# Nanobody edits against a Planctomycetaceae MoaD/ThiS family protein

The target is a MoaD/ThiS family protein from a Planctomycetaceae bacterium.

Target sequence: MANVTFHLEAQLRHLAQADQTTLELPEGASLIEGLQQLASKQPELAKYLVDADNNVQRSLLIVLNNQPVVPSDAAKHALNDGAEVVLLPPISGG

Starting nanobody (VHH), numbered sequentially: QVQLQESGGGLVQAGGSLRLSCAASGSFFEIMGEGWYRQAPGKQRELVAHSLAGVRTNYADSVKGRFTISRDNAKNTVYLQMNSLKPEDTAVYYCNAVVLDYDGVLHEYWGQGTQVTVSS

Predicted starting complex, target first:
Amino acid sequence: MANVTFHLEAQLRHLAQADQTTLELPEGASLIEGLQQLASKQPELAKYLVDADNNVQRSLLIVLNNQPVVPSDAAKHALNDGAEVVLLPPISGG
Amino acid sequence: QVQLQESGGGLVQAGGSLRLSCAASGSFFEIMGEGWYRQAPGKQRELVAHSLAGVRTNYADSVKGRFTISRDNAKNTVYLQMNSLKPEDTAVYYCNAVVLDYDGVLHEYWGQGTQVTVSS
């Protein structure tokens, strides 16, 4: 199992009433799987994280371990133990 | 398509300063994230600084207090102000940007790099 910390910025911080949350994920879980699990566990965040088809919202800003990852690449990145994921939705709401 | 062009690199003596620029051109709505990375010979590329929409800014420990990332939205240009340069700062510096297009899609772009050489 891998412990992954999601740092919640802007509207996400407000909705979650927290600036971060940690999930325990299976070893080798991808970033998209981590976001889907976060959306499932915290439904108040879901519309900012995933769309109706459970794909990553295309305007979600993501930084994984100090490297930006665009939503279309989320499936290509594995979440190792101790991973840090910064999430910022667009200000205008999307 | 969007292109990133770095400038401002060069040779400078230790203790000196340089300002790197990264101009974004092409068709896009807004730069949403910007960063600078560097790669010295024989080393892996490392983060120098990144800023996510101005909300979260992070610096490598080795450059904190000496380097400052900034952006001029009117010019679509990202900057790295480098003060108190050391020989250890010698590297190729790469600009990175996450750009929002007019369809609401984010894309990542990299510049080709600019050499910074700091002599003793």
């Amino acid at each position: 199992m891998a412990n992954v910390t999601f740092h919640l910025e802007a509207q996400l911080r407000h909705l979650a009433q927290a600036d971060q949350t940690t999930l325990e994920l299976p070893e080798g879980a991808s970033l998209i799987e981590g976001l889907q699990q976060l959306a499932s566990k915290q439904p108040e965040l879901a519309k900012y994280l995933v769309d109706a088809d459970n794909n990553v919202q295309r305007s979600l800003l993501i930084v994984l371990n100090n490297q930006p990852v665009v939503p279309s690449d989320a499936a290509k990145h594995a979440l190792n133990d101790g991973a840090e994921v910064v999430l910022l939705p667009p200000i205008s709401g999307g | 398509q969007v292109q990133l062009q770095e400038s401002g690199g060069g040779l400078v003596q230790a203790g000196g300063s340089l300002r790197l620029s990264c101009a974004a051109s092409g068709s896009f709505f807004e730069i949403m994230g910007e960063g600078w990375y560097r790669q010295a010979p024989g080393k892996q590329r490392e983060l120098v600084a990144h800023s996510l929409a101005g909300v979260r800014t992070n610096y490598a420990d080795s450059v904190k207090g000496r380097f400052t990332i900034s952006r001029d939205n009117a010019k679509n240009t990202v900057y790295l102000q480098m003060n108190s340069l050391k020989p250890e700062d010698t590297a190729v510096y790469y600009c990175n940007a996450v750009v929002l297009d007019y369809d609401g899609v984010l894309h990542e772009y990299w510049g080709q790099g600019t050499q910074v050489t700091v002599s003793s």

All structures and outcomes described here are computed predictions that no experiment has verified.

## 1. G104D

With G104D introduced, the predicted affinity for the target holds roughly steady. Glycine and aspartate at this CDR3 position both only graze target loop residues R58 and S59, and the new carboxylate forms no salt bridge with the arginine. The starting sequence remains the working design.

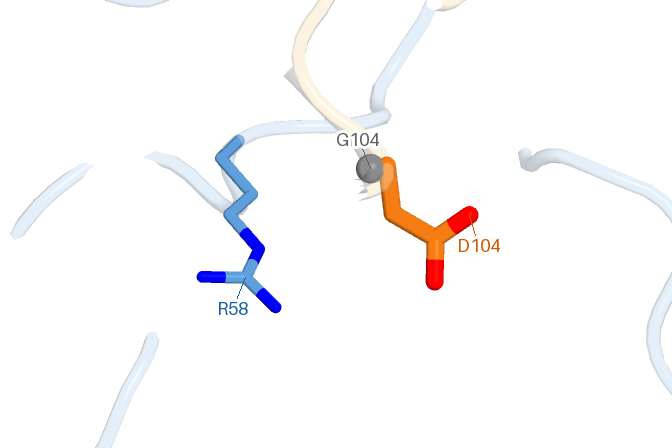
G104D near target R58, with the old side chain in gray, the new one in orange and target residues in blue. Throughout, dashed lines are the polar contacts of just the one model drawn; the discussion ignores those that don't recur across predictions.

## 2. N58K and L100R

The candidate with N58K and L100R is predicted to bind tighter than the working design. In CDR2, lysine preserves the asparagine's hydrogen bond to target N66. In CDR3, R100 brushes target P90 and G94, whereas leucine had no stable contact. Binder V98 also gains packing against target L61, while binder L52 loses it against target L88. Neither edit can be credited alone, and both enter the working design.

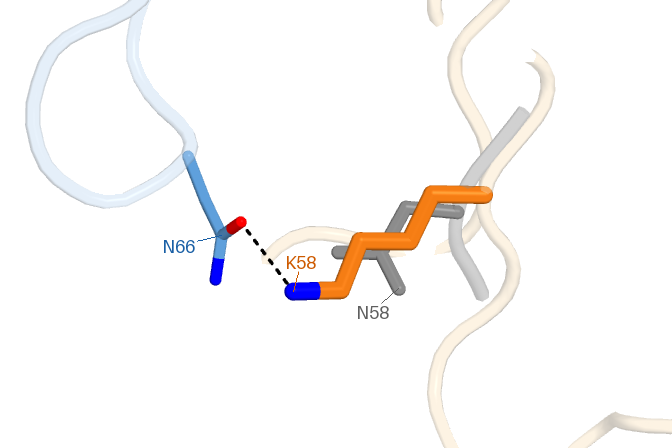
N58K beside target N66.

## 3. D103Y

The binder with D103Y is expected to bind about as avidly as the working design. This CDR3 residue hydrogen-bonds to target R58 through its backbone before and after the edit, which probably explains why the side chain matters little. D103 is retained.

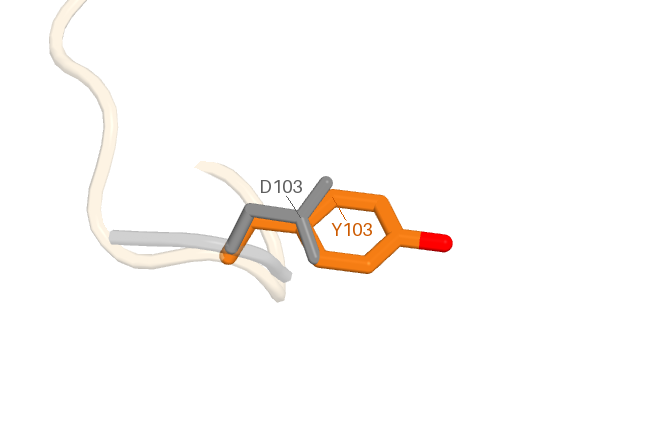
D103Y, with no target residue close enough to be drawn.

## 4. K58N and L106R

With K58N and L106R introduced, predicted affinity falls sharply, and the binder can no longer be placed reliably on the target. Previously, binder K58 hydrogen-bonded to target N66, and L106 in CDR3 lay against target S59, L61 and P71. The starting design accommodated asparagine at position 58, so a charge on this largely nonpolar patch is the likelier cause, although the edits are not separated. Both are discarded.

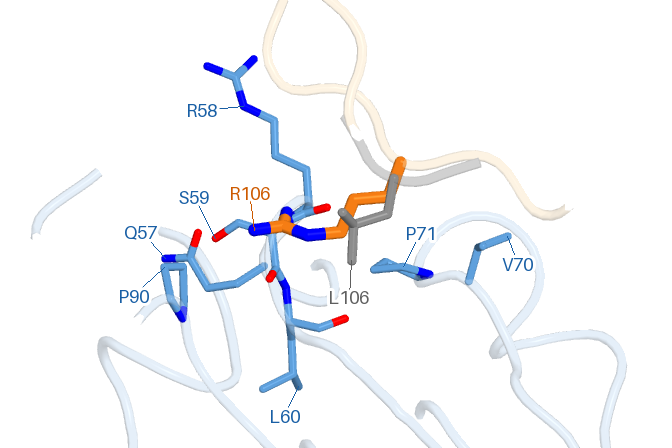
L106R overlaid on the working design's pose, among target residues including R58, S59, L60, V70 and P71.

## 5. K58R

Compared with the working design, the K58R candidate binds more weakly in the model. Arginine keeps both the positive charge and the hydrogen bond to target N66, so the contacts do not explain the decline. The binder keeps K58.

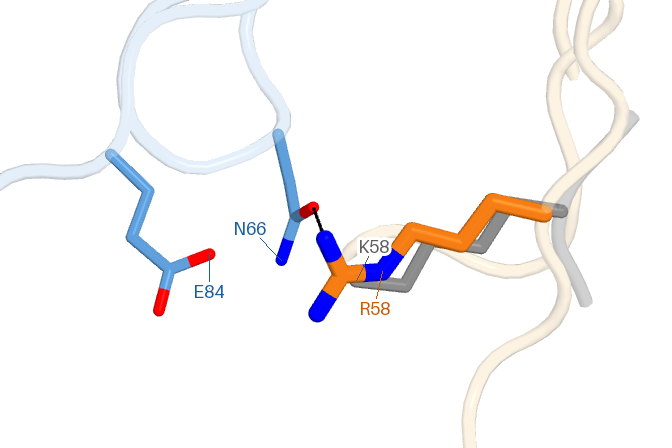
K58R near target N66 and E84.

## 6. L106P

The binder with L106P is expected to bind far less avidly than the working design, and its placement on the target becomes uncertain. Proline cannot match leucine's reach toward target S59, L61 and P71. It also lacks an amide hydrogen and constrains the CDR3 backbone, either of which could disturb the fit along this target loop. L106 stays.

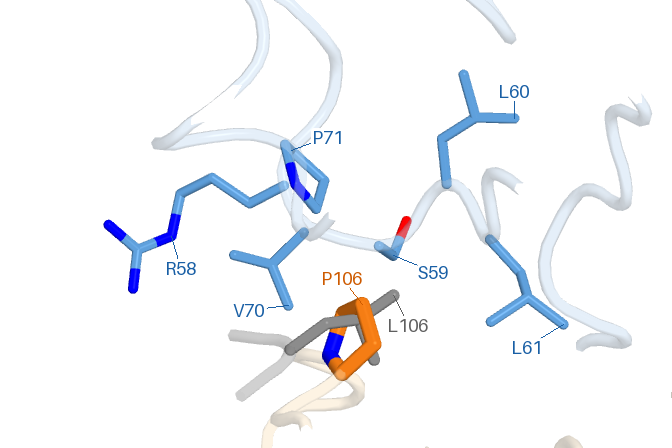
L106P with target R58, S59, L60, L61, V70 and P71.

## 7. R56Q

With R56Q introduced, predicted affinity drops steeply. R56 in CDR2 forms a salt bridge with target E9 and rests against strand residues E9 and V86, whereas the shorter, neutral glutamine only skims V86. Binder L52 regains target L88, and binder V98 loses target L61. The missing charge pair and packing probably account for the loss, and R56 is kept.

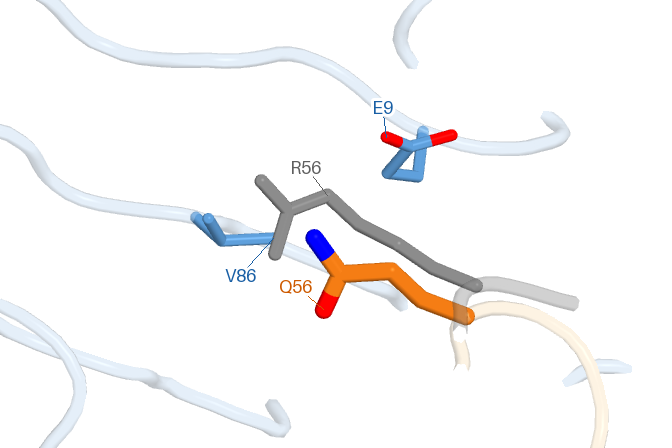
R56Q beside target E9 and V86.

## 8. V105T

The V105T candidate and the working design are predicted to bind about equally. Valine and threonine are similar in size and shape, and both make only marginal contact with target R58 from this CDR3 position. The edit is not adopted.

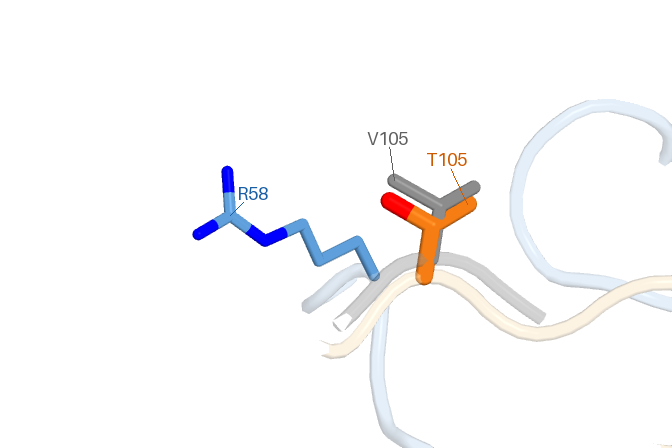
V105T near target R58.

## 9. G33L

The binder with G33L is expected to bind more avidly than the working design. Glycine at this CDR1 position has no persistent target contact, while leucine settles against target L61 and P68. It plausibly fills a gap and shields these nonpolar residues from water. G33L joins the working design.

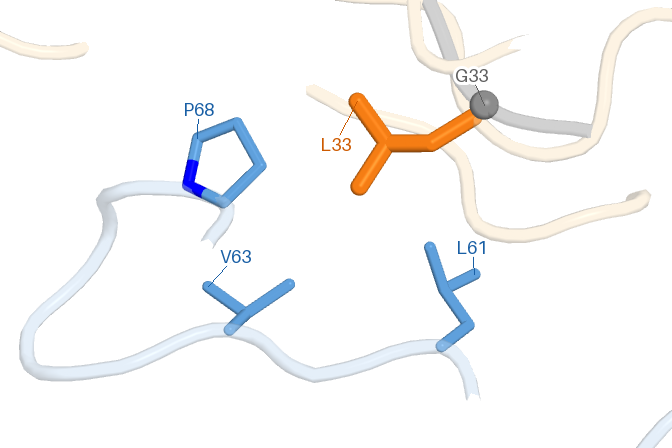
G33L facing target L61, V63 and P68.

## 10. L33F and V55T

With L33F and V55T introduced, computed affinity is essentially unchanged. Phenylalanine retains target L61 and P68 and also reaches V63. In CDR2, threonine merely grazes target L88, where valine packed against both L88 and I91. Binder H50 and K58 gain packing on target N66, and binder L52 on target V86, while binder R56 loses it on target E9. Gains and losses may cancel, but the individual effects are unknown. Neither edit is kept.

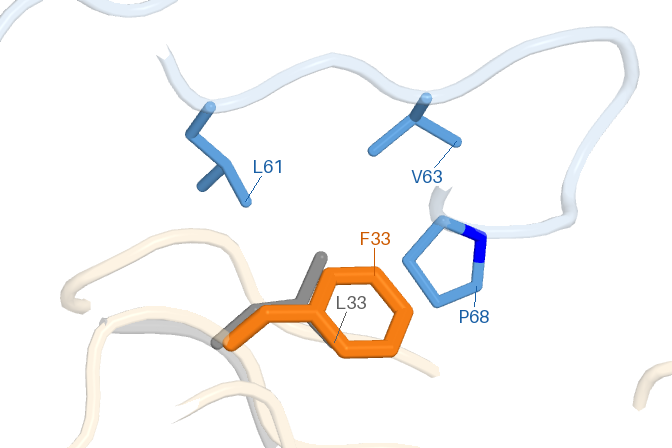
L33F facing target L61, V63 and P68.

## 11. V55Y

The V55Y candidate is predicted to bind about as tightly as the working design. Tyrosine keeps valine's contacts with target L88 and I91 and adds A10. Binder L52, R56 and K58 also pick up packing on target V86, H7 and N66, respectively. The site seems to have room for a ring, yet the added contacts bring no clear benefit. V55 remains.

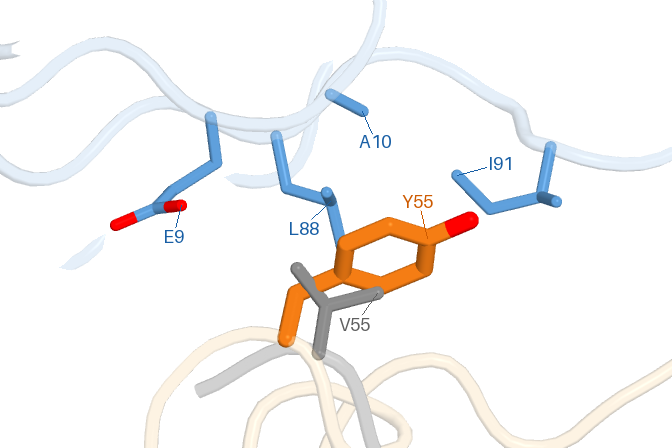
V55Y among target E9, A10, L88 and I91.

## 12. L33R

The binder with L33R is expected to bind much less avidly than the working design. Arginine lies against target L61 and P68 just as leucine does, so the contacts alone do not show why. A likely reason is the cost of stripping water from a charged group on a hydrophobic surface. L33 is retained.

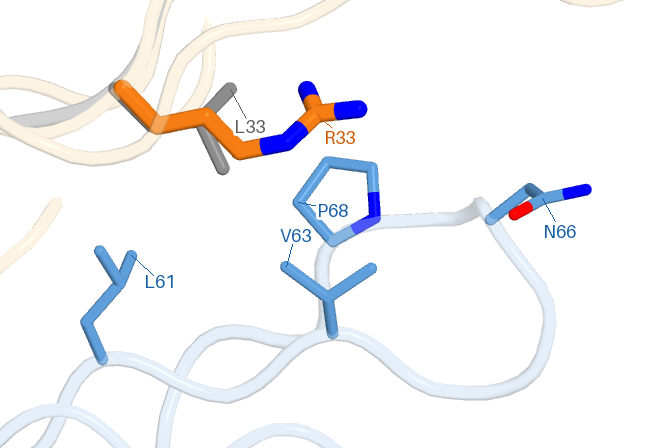
L33R with target L61, V63, N66 and P68.

## 13. L33T

With L33T introduced, predicted affinity falls. Threonine loses target P68 and only brushes L61, suggesting that it is too short and polar to replace leucine. Binder V98 shifts from target L61 to V70, binder R56 loses packing on target E9, and binder K58 gains it on target N66. The edit is discarded.

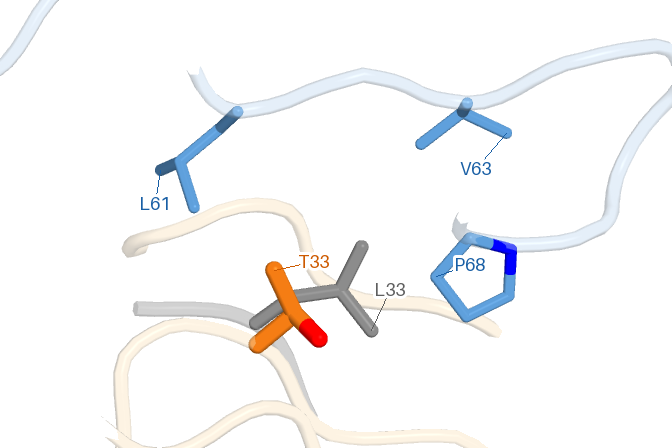
L33T facing target L61, V63 and P68.

## 14. E108H

Relative to the working design, the E108H candidate is predicted to bind more weakly. Both side chains rest on target P68 from CDR3, so the local contact offers no explanation. Elsewhere, binder F29 and E30 engage target S92 and binder M32 reaches target L88, while binder L52 and V55 lose target V63 and L88, respectively. These changes may reflect a less favorable seating of the binder. E108 stays.

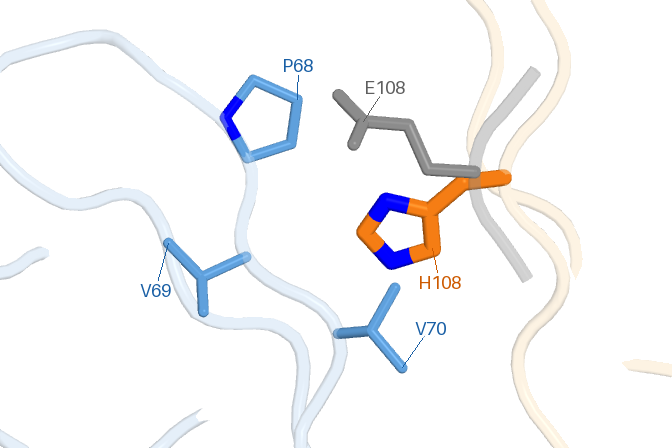
E108H near target P68, V69 and V70.

## 15. V105Y

The binder with V105Y is expected to bind more avidly than the working design. Tyrosine packs against target R58, which valine and threonine scarcely reach, and an aromatic ring is a good partner for arginine's flat, charged end. Neighboring binder L106 gains a backbone-to-backbone hydrogen bond with the same arginine, suggesting a better-seated CDR3. Binder R56 and R100 also gain packing on target H7 and P90, respectively. V105Y is carried forward.

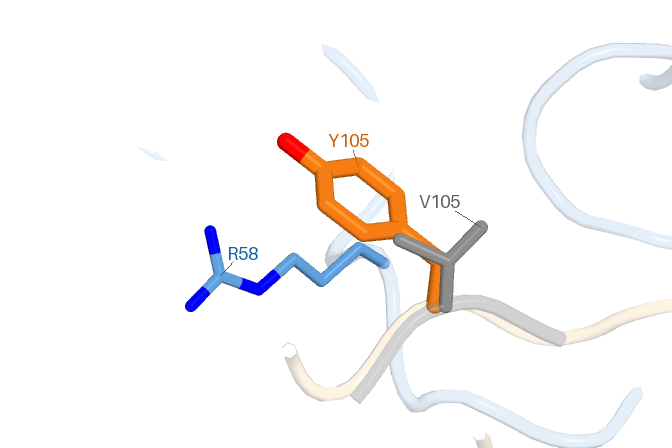
V105Y beside target R58.

## 16. M32V and L33I

With M32V and L33I introduced in CDR1, predicted affinity stays about level. Valine keeps methionine's contact with target L61 but not P90, and isoleucine preserves leucine's contacts with target L61 and P68. Binder H50 gains target V63 and N66, and binder E108 hydrogen-bonds to target Q67. These gains may offset binder L52 losing target L61 and L88, and binder V55 losing target E9. Neither edit is adopted.

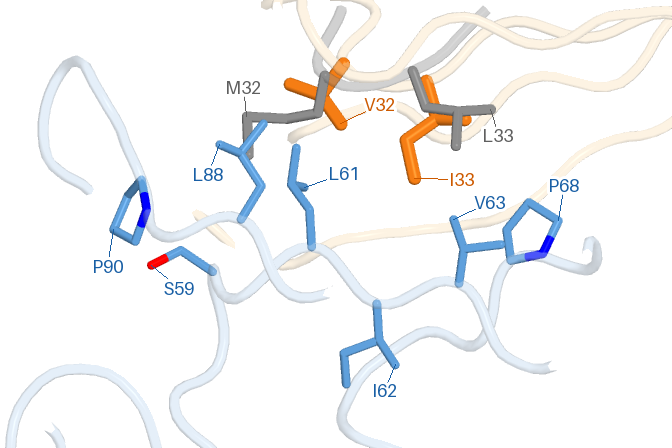
M32V and L33I among target residues including L61, V63, P68, L88 and P90.

## 17. L33I

The candidate with L33I alone and the working design bind about the same in the model. Isoleucine again covers target L61 and P68, as suits a hydrophobic side chain of leucine's size. The changes around binder H50, L52 and V55 recur without M32V, tying them to L33I, and binder V98 gains target V70. The working design is unchanged.

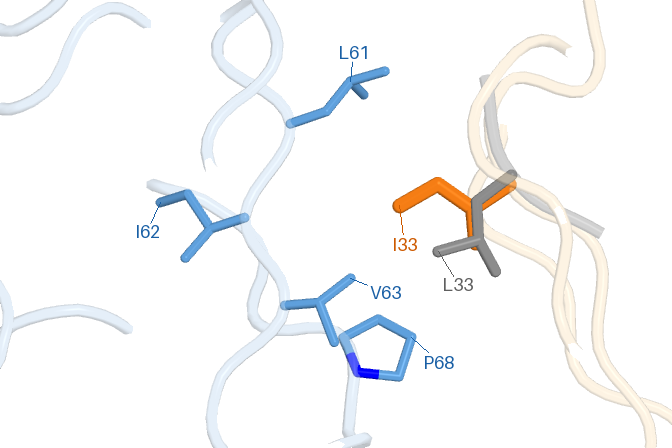
L33I with target L61, I62, V63 and P68.

## Final design and target preferences

The best design is candidate 15, which carries G33L, N58K, L100R and V105Y. Its interface is modelled with confidence, and it is predicted to bind far more tightly than the starting nanobody.

Final sequence: QVQLQESGGGLVQAGGSLRLSCAASGSFFEIMLEGWYRQAPGKQRELVAHSLAGVRTKYADSVKGRFTISRDNAKNTVYLQMNSLKPEDTAVYYCNAVVRDYDGYLHEYWGQGTQVTVSS

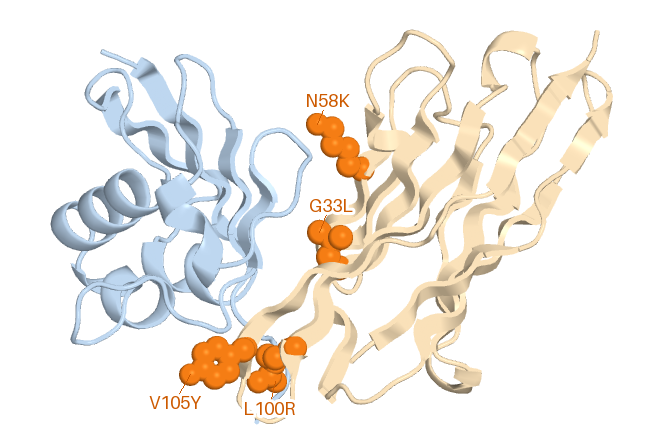
The final complex, with the target in pale blue, the binder in pale orange and side chains that differ from the start as orange spheres.

The predictions favor hydrophobic coverage of target L61 and its surroundings, supplied by binder M32, L33, L52, V98 and L106. Position 33 suits leucine or isoleucine, and position 106 suits leucine, whose backbone also pairs with target R58. Tyrosine at binder position 105 is favored for packing against that arginine.

Around this core, the model favors binder R56 for its salt bridge with target E9, and lysine over arginine at binder position 58, where it joins framework Y37 and L47 in engaging target N66. Binder R100 rests on target P90, although its benefit is seen only together with K58. Binder positions 55, 103 and 104 tolerate the substitutions tried without a clear gain.

The predictions argue against a charged or small side chain at binder position 33, proline and probably arginine at 106, glutamine at 56, and histidine in place of E108.